Substitutions in a minibinder against a Kitasatospora acyl carrier protein

Target, an acyl carrier protein from Kitasatospora: MSDRTAVATAPQTTEQIRGWLLDRVAHYLGRPSADLAGHLPLSGYGRESVYTFALCADIERVLRVPVHPTVIWNIDTVDGLAAYLGFRSARR

Starting minibinder, 93 residues: SKSFLEQLKEEKAAIKVFLKLLENLAKKNPDFKEIRDKFRKFKKAVENSDSDAELRKKLEATLKAVEKLEKKDPKKYAALIKNIKDFLKDLMN

Here is the predicted structure of the unmutated complex.
């Protein structure tokens, strides 16, 4: 196992955050991440109410950025959310 | 050391997505229309390479519009307003 697990490995760049978000959403939907695309609306995959609160909790825990579900729904794409969070988390 | 304009130009993607967020909010809820209008003018000022003073003035005007909504109904949008204010304050710094 690499030593990176002993050091905080939270995603830092917008691109790392994008990949992390795709992985989290895929996990909540029970689908392979290859089925998801960052430019497509999150509302199009269904079950938004099931995973949005869990996603907000993961974002706050891992990225240290409090995010309200309304922000998720009104940005609505992984690409957009990654840009928002990349900016917010870089200022920590 | 970078000017405020230069810093904001590095954040074009974040500014773009934040305006999209405000556009979607204002479409669904008139309470956010003024905030969206002020931020739209700010984004245009960045695109036009306006002076640092003008950029700060427009960003402050956006923050004041958020504070106005907060005073009108302090509890209705509390967590959302906090997210919006934090983004604007992060842009200022």
């Amino acid at each position: 196992m690499s030593d990176r697990t002993a050091v905080a490995t939270a995603p830092q760049t917008t691109e790392q955050i994008r990949g992390w978000l795709l992985d989290r959403v895929a996990h909540y939907l029970g689908r392979p991440s290859a089925d998801l695309a960052g430019h497509l609306p999150l509302s199009g995959y269904g079950r938004e109410s099931v995973y949005t609160f869990a996603l907000c909790a993961d974002i706050e825990r891992v990225l240290r950025v409090p995010v309200h579900p309304t922000v998720i729904w009104n940005i609505d794409t992984v690409d957009g959310l990654a840009a928002y969070l990349g900016f917010r988390s870089a200022r920590r | 050391s970078k000017s405020f304009l230069e810093q904001l130009k590095e954040e074009k993607a974040a500014i773009k997505v934040f305006l999209k967020l405000l556009e979607n909010l204002a479409k669904k809820n008139p309470d956010f229309k003024e905030i969206r209008d002020k931020f739209r003018k700010f984004k245009k000022a960045v695109e036009n390479s306006d002076s640092d003073a003008e950029l700060r003035k427009k960003l402050e005007a956006t923050l004041k519009a958020v504070e106005k909504l907060e005073k009108k109904d302090p509890k209705k949008y509390a967590a959302l307003i906090k997210n919006i204010k934090d983004f604007l304050k992060d842009l200022m710094n």

The site runs from a target loop, P66 to H68, across a mostly helical surface bearing T70, V71, N74, I75 and G80, to the aromatic Y84 and F87 and the basic R88 and R91. The binder meets it with helices 1 and 4. Both chains have a phenylalanine at position 87. All structures and effects on binding described here are computed, not measured. Each design is built from and compared with the best so far, called the reference, which is initially the starting sequence.

The first design, E11->N + N83->Y + D90->H, is predicted to weaken binding greatly. In the reference, binder E11 on helix 1 rests against target F87. On helix 4, N83 hydrogen-bonds to the backbone of target P66 and H68, and D90 forms a salt bridge with target R88. The variant cannot be placed reliably. Losing those polar interactions is a plausible cause, but no single substitution can be blamed.

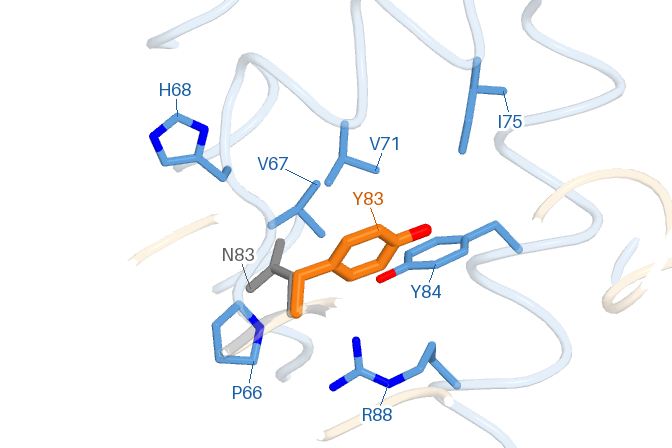
N83->Y, overlaid on the reference pose, with the old side chain gray, the new one orange and target residues, including P66, H68 and V71, blue. Only one of the repeated predictions is pictured each time, with dashes for its possible hydrogen bonds; the text follows the consensus of the predictions, so the two can differ.

With A14->P + A79->S + L80->K, predicted affinity decreases sharply. The original residues, one on helix 1 and two on helix 4, touch target F87, H68 and T70 respectively, and no dependable complex emerges after their replacement. Proline may disrupt helix 1, while lysine puts a charge where leucine provided nonpolar packing.

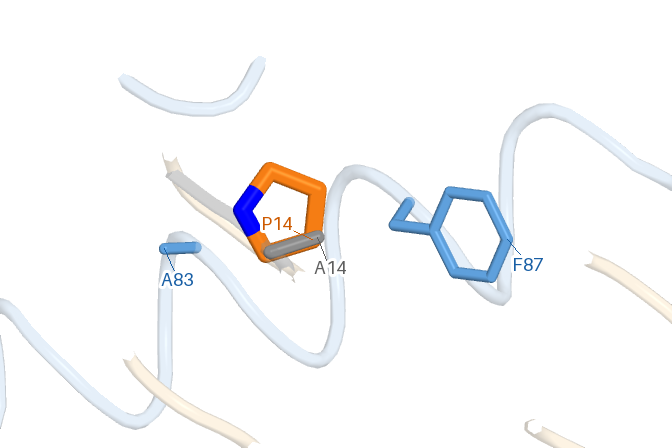
A14->P, overlaid on the reference pose, beside target A83 and F87.

D86->Y alone is predicted to weaken binding severely. This helix 4 aspartate pairs with target R88, and with tyrosine the binder's position becomes uncertain. A bulky neutral ring probably suits the neighboring arginine less well than a compact carboxylate.

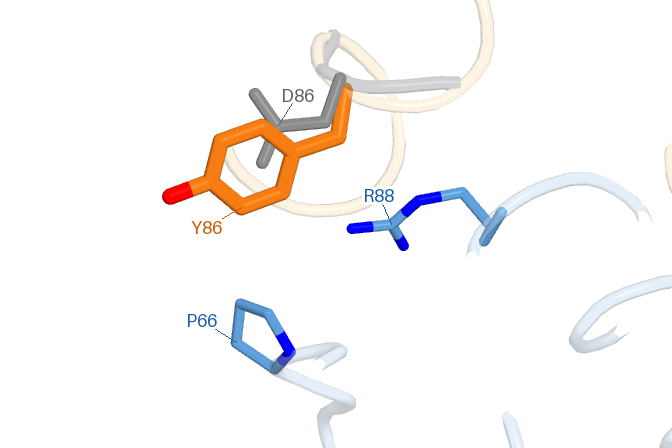
D86->Y with target P66 and R88.

L8->S + A79->D is predicted to strengthen binding, and this design becomes the reference. Binder position 8, in a loop, has no lasting target contact as either residue. On helix 4, D79 only grazes target H68, against which alanine packed. Binder V17 also loses contact with target Y84, N83 its hydrogen bond to target P66, and D86 its salt bridge to target R88. These contacts do not explain the gain, which could come from either substitution.

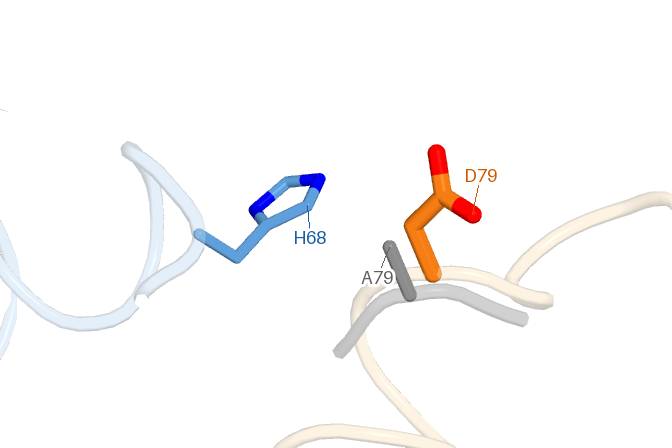
A79->D beside target H68.

K2->M brings a large decrease in predicted affinity. The lysine sits in a binder loop near target R91, and methionine makes no persistent contact with the target. Removing one of two nearby positive charges might be expected to help, so the interface offers no explanation.

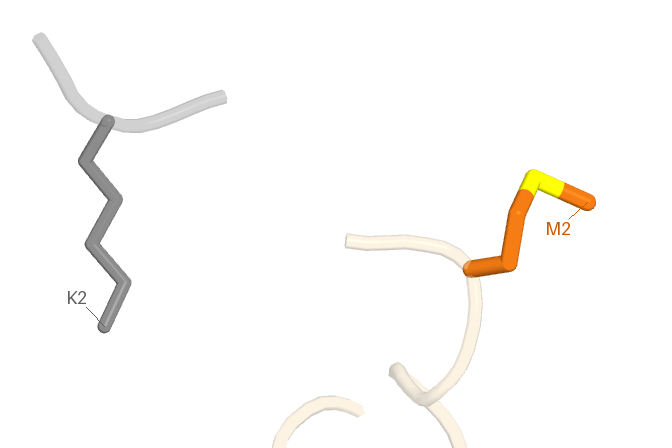
K2->M, with the old binder overlaid on the new pose and no target residue near enough to draw.

For L21->I + L80->N, predicted binding is much weaker. On helix 1, isoleucine keeps the leucine's contacts with target V71 and N74, whereas N80 on helix 4 scarcely reaches target H68 and T70, both previously covered by leucine. Binder E10 and E11 gain interactions, but F18 leaves target Y84 and K28 loses its hydrogen bond to target N74. Poorer packing by the polar asparagine is a likely contributor, although it is not tested alone.

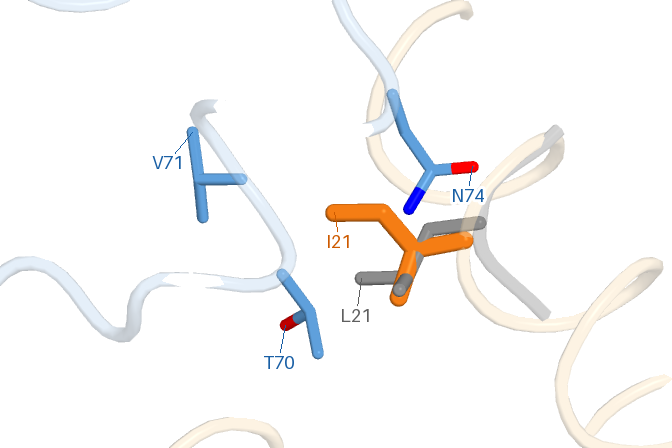
L21->I near target T70, V71 and N74, with the old binder overlaid on the new pose.

Predicted affinity decreases steeply with the binder substitution F87->M. From helix 4, the phenylalanine lies against target Y84, F87 and R88, while methionine retains only Y84. Hydrophobicity alone appears insufficient: a flexible chain lacks the broad, flat face that lets a ring span these side chains.

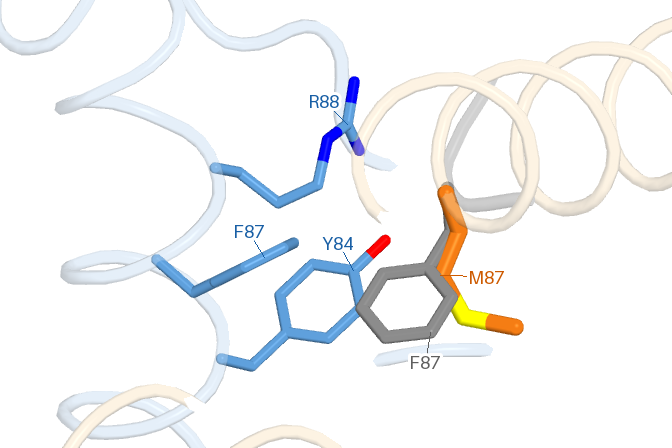
Binder F87->M among target Y84, F87 and R88.

The combination E11->L + L80->N + F87->W is predicted to weaken binding greatly. It alters the binder's contact with target F87 from helix 1, its packing on target H68 and T70, and its ring in the aromatic cluster. The modelled complex is too uncertain to reveal new contacts or to separate the three effects.

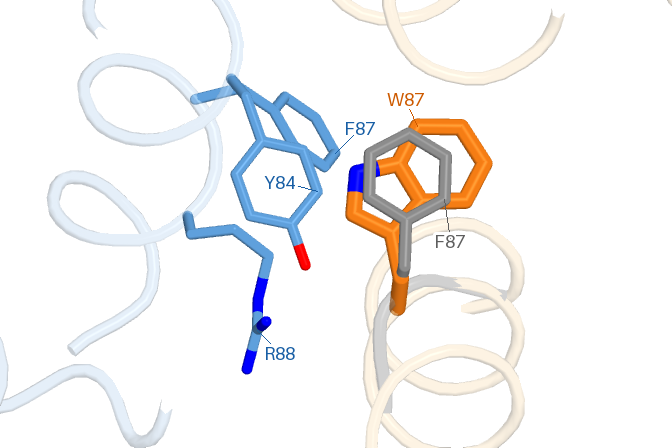
Binder F87->W, overlaid on the reference pose, with target Y84, F87 and R88.

D86->E leaves predicted affinity essentially unchanged and is not carried forward. In the current reference, binder D86 only brushes target R88, and the longer glutamate reaches it to form a salt bridge. Either acid is thus acceptable where tyrosine was not, but an added ion pair need not bring a gain, perhaps because ordering and desolvating the longer chain offsets it.

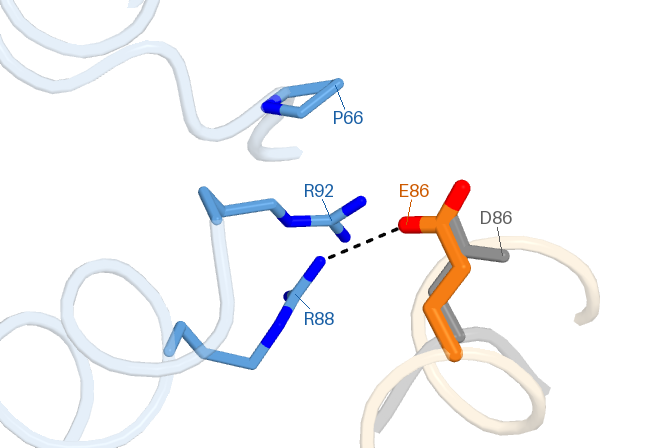
D86->E with target P66, R88 and R92.

With A14->V + E54->D + D90->H, binding is predicted to be far weaker. Binder A14 and D90 both lie against target F87, and D90 also engages target R88 and R91. E54, on helix 3, has no regular target contact. No reliable arrangement is found for the variant. Valine may crowd the target's ring and histidine gives up a negative charge, but neither effect is isolated.

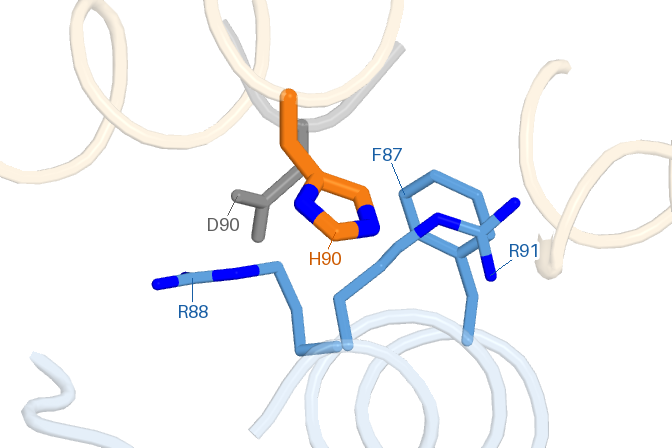
D90->H, overlaid on the reference pose, with target F87, R88 and R91.

On its own, binder F87->W causes a large decrease in predicted affinity. The phenylalanine's fit against target Y84, F87 and R88 gives way to an ill-defined complex. Taken with the methionine result, this suggests a requirement for shape, with tryptophan aromatic but probably too large.

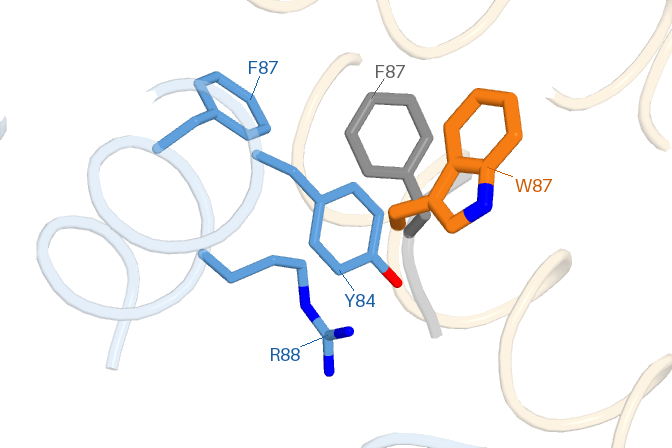
Binder F87->W against target Y84, F87 and R88.

F18->M + K28->R + L91->A is predicted to weaken binding substantially. On helix 1, M18 keeps little of the phenylalanine's contact with target Y84, and R28 loses the lysine's hydrogen bond to target N74. On helix 4, A91 still touches target F87, but neighboring D90 no longer does. New salt bridges, from binder E11 to target R91 and binder D86 to target R88, apparently fail to compensate for these scattered losses.

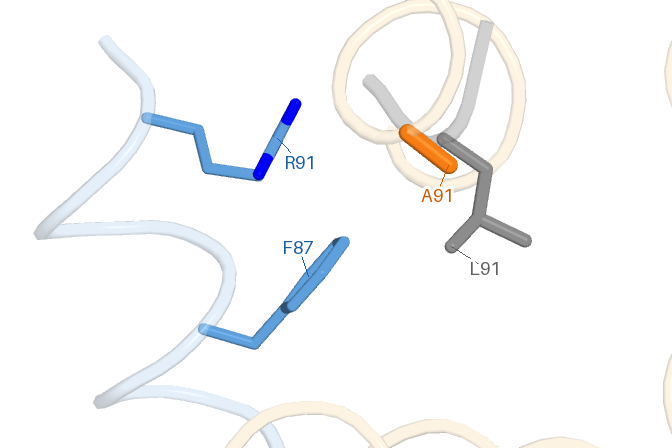
L91->A beside target F87 and R91.

Predicted affinity increases with V17->A, which is kept in the new reference. On helix 1, valine touches target I75 and G80. Alanine touches only G80, but binder K20 gains a hydrogen bond to the backbone of target I75. Because glycine has no side chain, a small residue opposite it may let the helices approach more closely and bring K20 within reach.

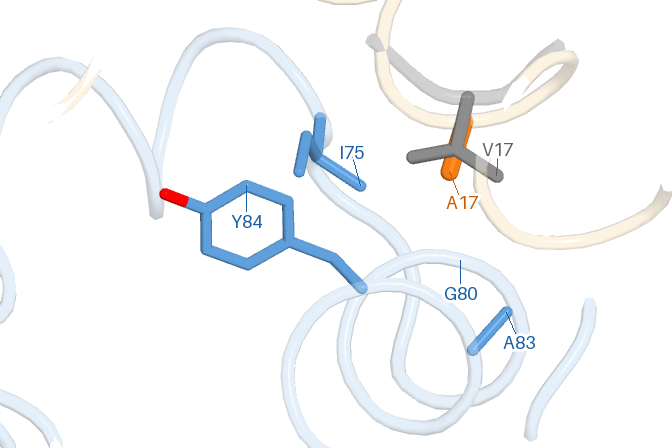
V17->A with target I75, G80, A83 and Y84.

The design E11->N + K33->V + E54->V has a much lower predicted affinity. Binder N11 still meets target F87, and positions 33 and 54, on helices 2 and 3, have no stable target contact before or after. Binder L80 loses target H68, which hardly accounts for so large an effect. Valine's low helix propensity could be destabilizing the binder itself.

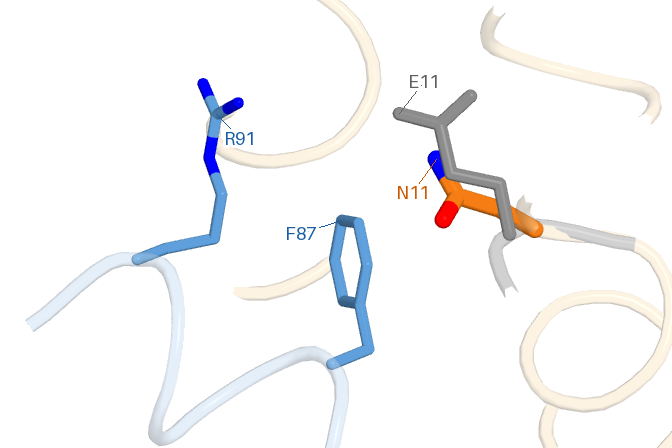
E11->N near target F87 and R91.

F18->V + S49->G + L55->A is predicted to strengthen binding, and all three substitutions pass into the reference. On helix 1, V18 preserves contact with target Y84 using a smaller side chain. Binder positions 49, in a loop, and 55, on helix 3, remain outside the interface. Binder A17 now reaches target I75, and N83 regains its hydrogen bond to the backbone of target P66. The binder may be seating more snugly, though the credit cannot be assigned to one substitution.

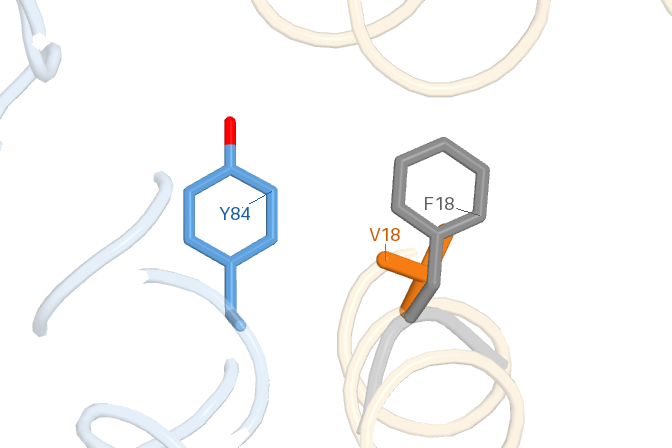
F18->V beside target Y84.

A17->V + L21->F + L25->M decreases predicted affinity dramatically. Along helix 1 of the reference, A17 meets target I75 and G80, L21 meets target V71 and N74, and L25 skims target T70 and N74. The variant has no trustworthy placement. Added bulk at positions 17 and 21 may hold this helix off the target.

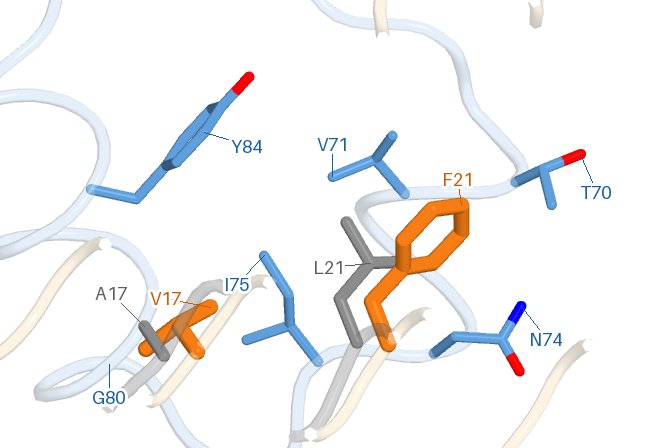
L21->F and A17->V with target T70, V71, N74, I75, G80 and Y84.

For L25->N + F87->W, the prediction is far weaker binding. Binder L25 is at the margin of the interface, while binder F87 lies among target Y84, F87 and R88. New contacts cannot be read with confidence. Tryptophan alone was strongly unfavorable earlier and could account for this result, leaving the effect of N25 unknown.

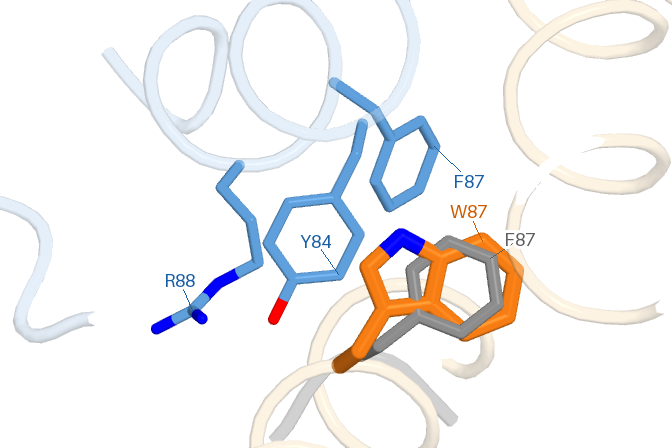
Binder F87->W with target Y84, F87 and R88.

The single reversion A17->V is predicted to weaken binding greatly. Valine contacts target I75 and Y84 in place of I75 and G80. Binder K20 and N24 lose their hydrogen bonds to the backbone of target I75 and N74, while binder E10 gains contacts with target T14, G86 and F87. The branched side chain seems to shift helix 1, consistent with the earlier preference for alanine here.

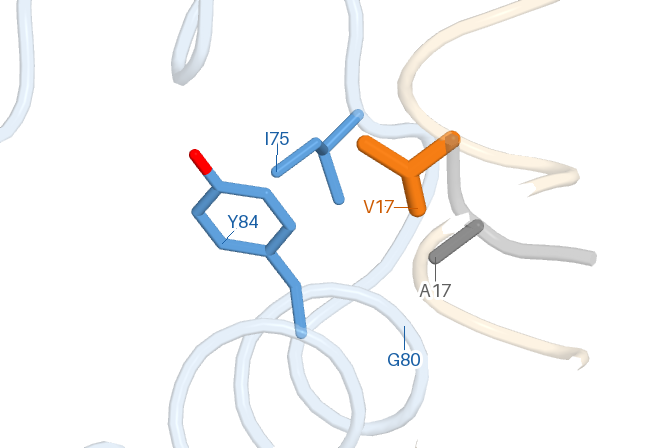
A17->V with target I75, G80 and Y84.

L91->V makes no appreciable difference to predicted affinity, and the reference retains leucine. Both side chains reach target F87 from helix 4, suggesting that this position tolerates a somewhat smaller aliphatic residue.

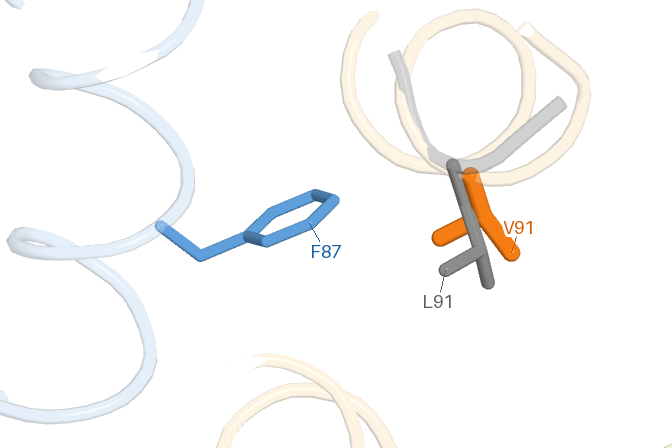
L91->V beside target F87.

The best design overall carries L8->S + V17->A + F18->V + S49->G + L55->A + A79->D. Its predicted binding is far stronger than that of the starting design, and its interface, in which binder D86 again pairs with target R88, is modelled with confidence.

Final sequence: SKSFLEQSKEEKAAIKAVLKLLENLAKKNPDFKEIRDKFRKFKKAVENGDSDAEARKKLEATLKAVEKLEKKDPKKYADLIKNIKDFLKDLMN

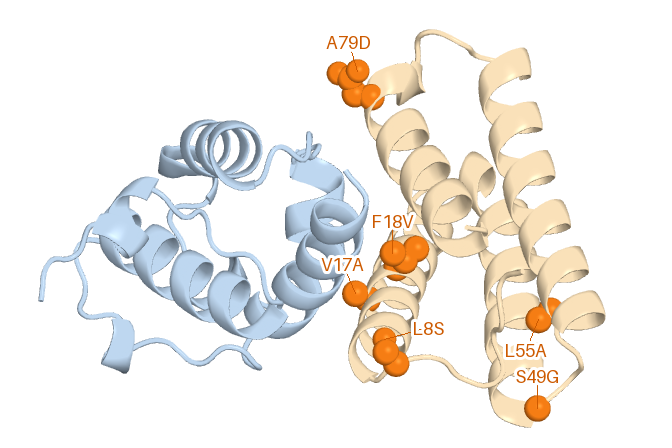
The final complex, with the target pale blue, the binder pale orange and side chains that differ from the start shown as orange spheres.

The predictions favor a binder whose helix 4 presents phenylalanine at position 87 to target Y84, F87 and R88, with an acid of either length at 86. The best design also keeps D90 against the target arginines, N83 bonded to the backbone of target P66 and H68, and L80 on target H68 and T70, although these three are only varied alongside other positions. Leucine or valine serves at binder position 91.

On helix 1, the predictions favor alanine at 17, opposite target G80. It is accompanied by nonpolar residues at 18 and 21 for target Y84 and V71, by E11 and A14 against target F87, and by K20, N24 and K28 supplying hydrogen bonds around target N74 and I75. They disfavor valine at binder position 17, methionine or tryptophan at 87, tyrosine at 86 and, for reasons the contacts do not reveal, methionine at 2. On this surface, close fit appears to matter more to predicted binding than larger side chains or additional salt bridges.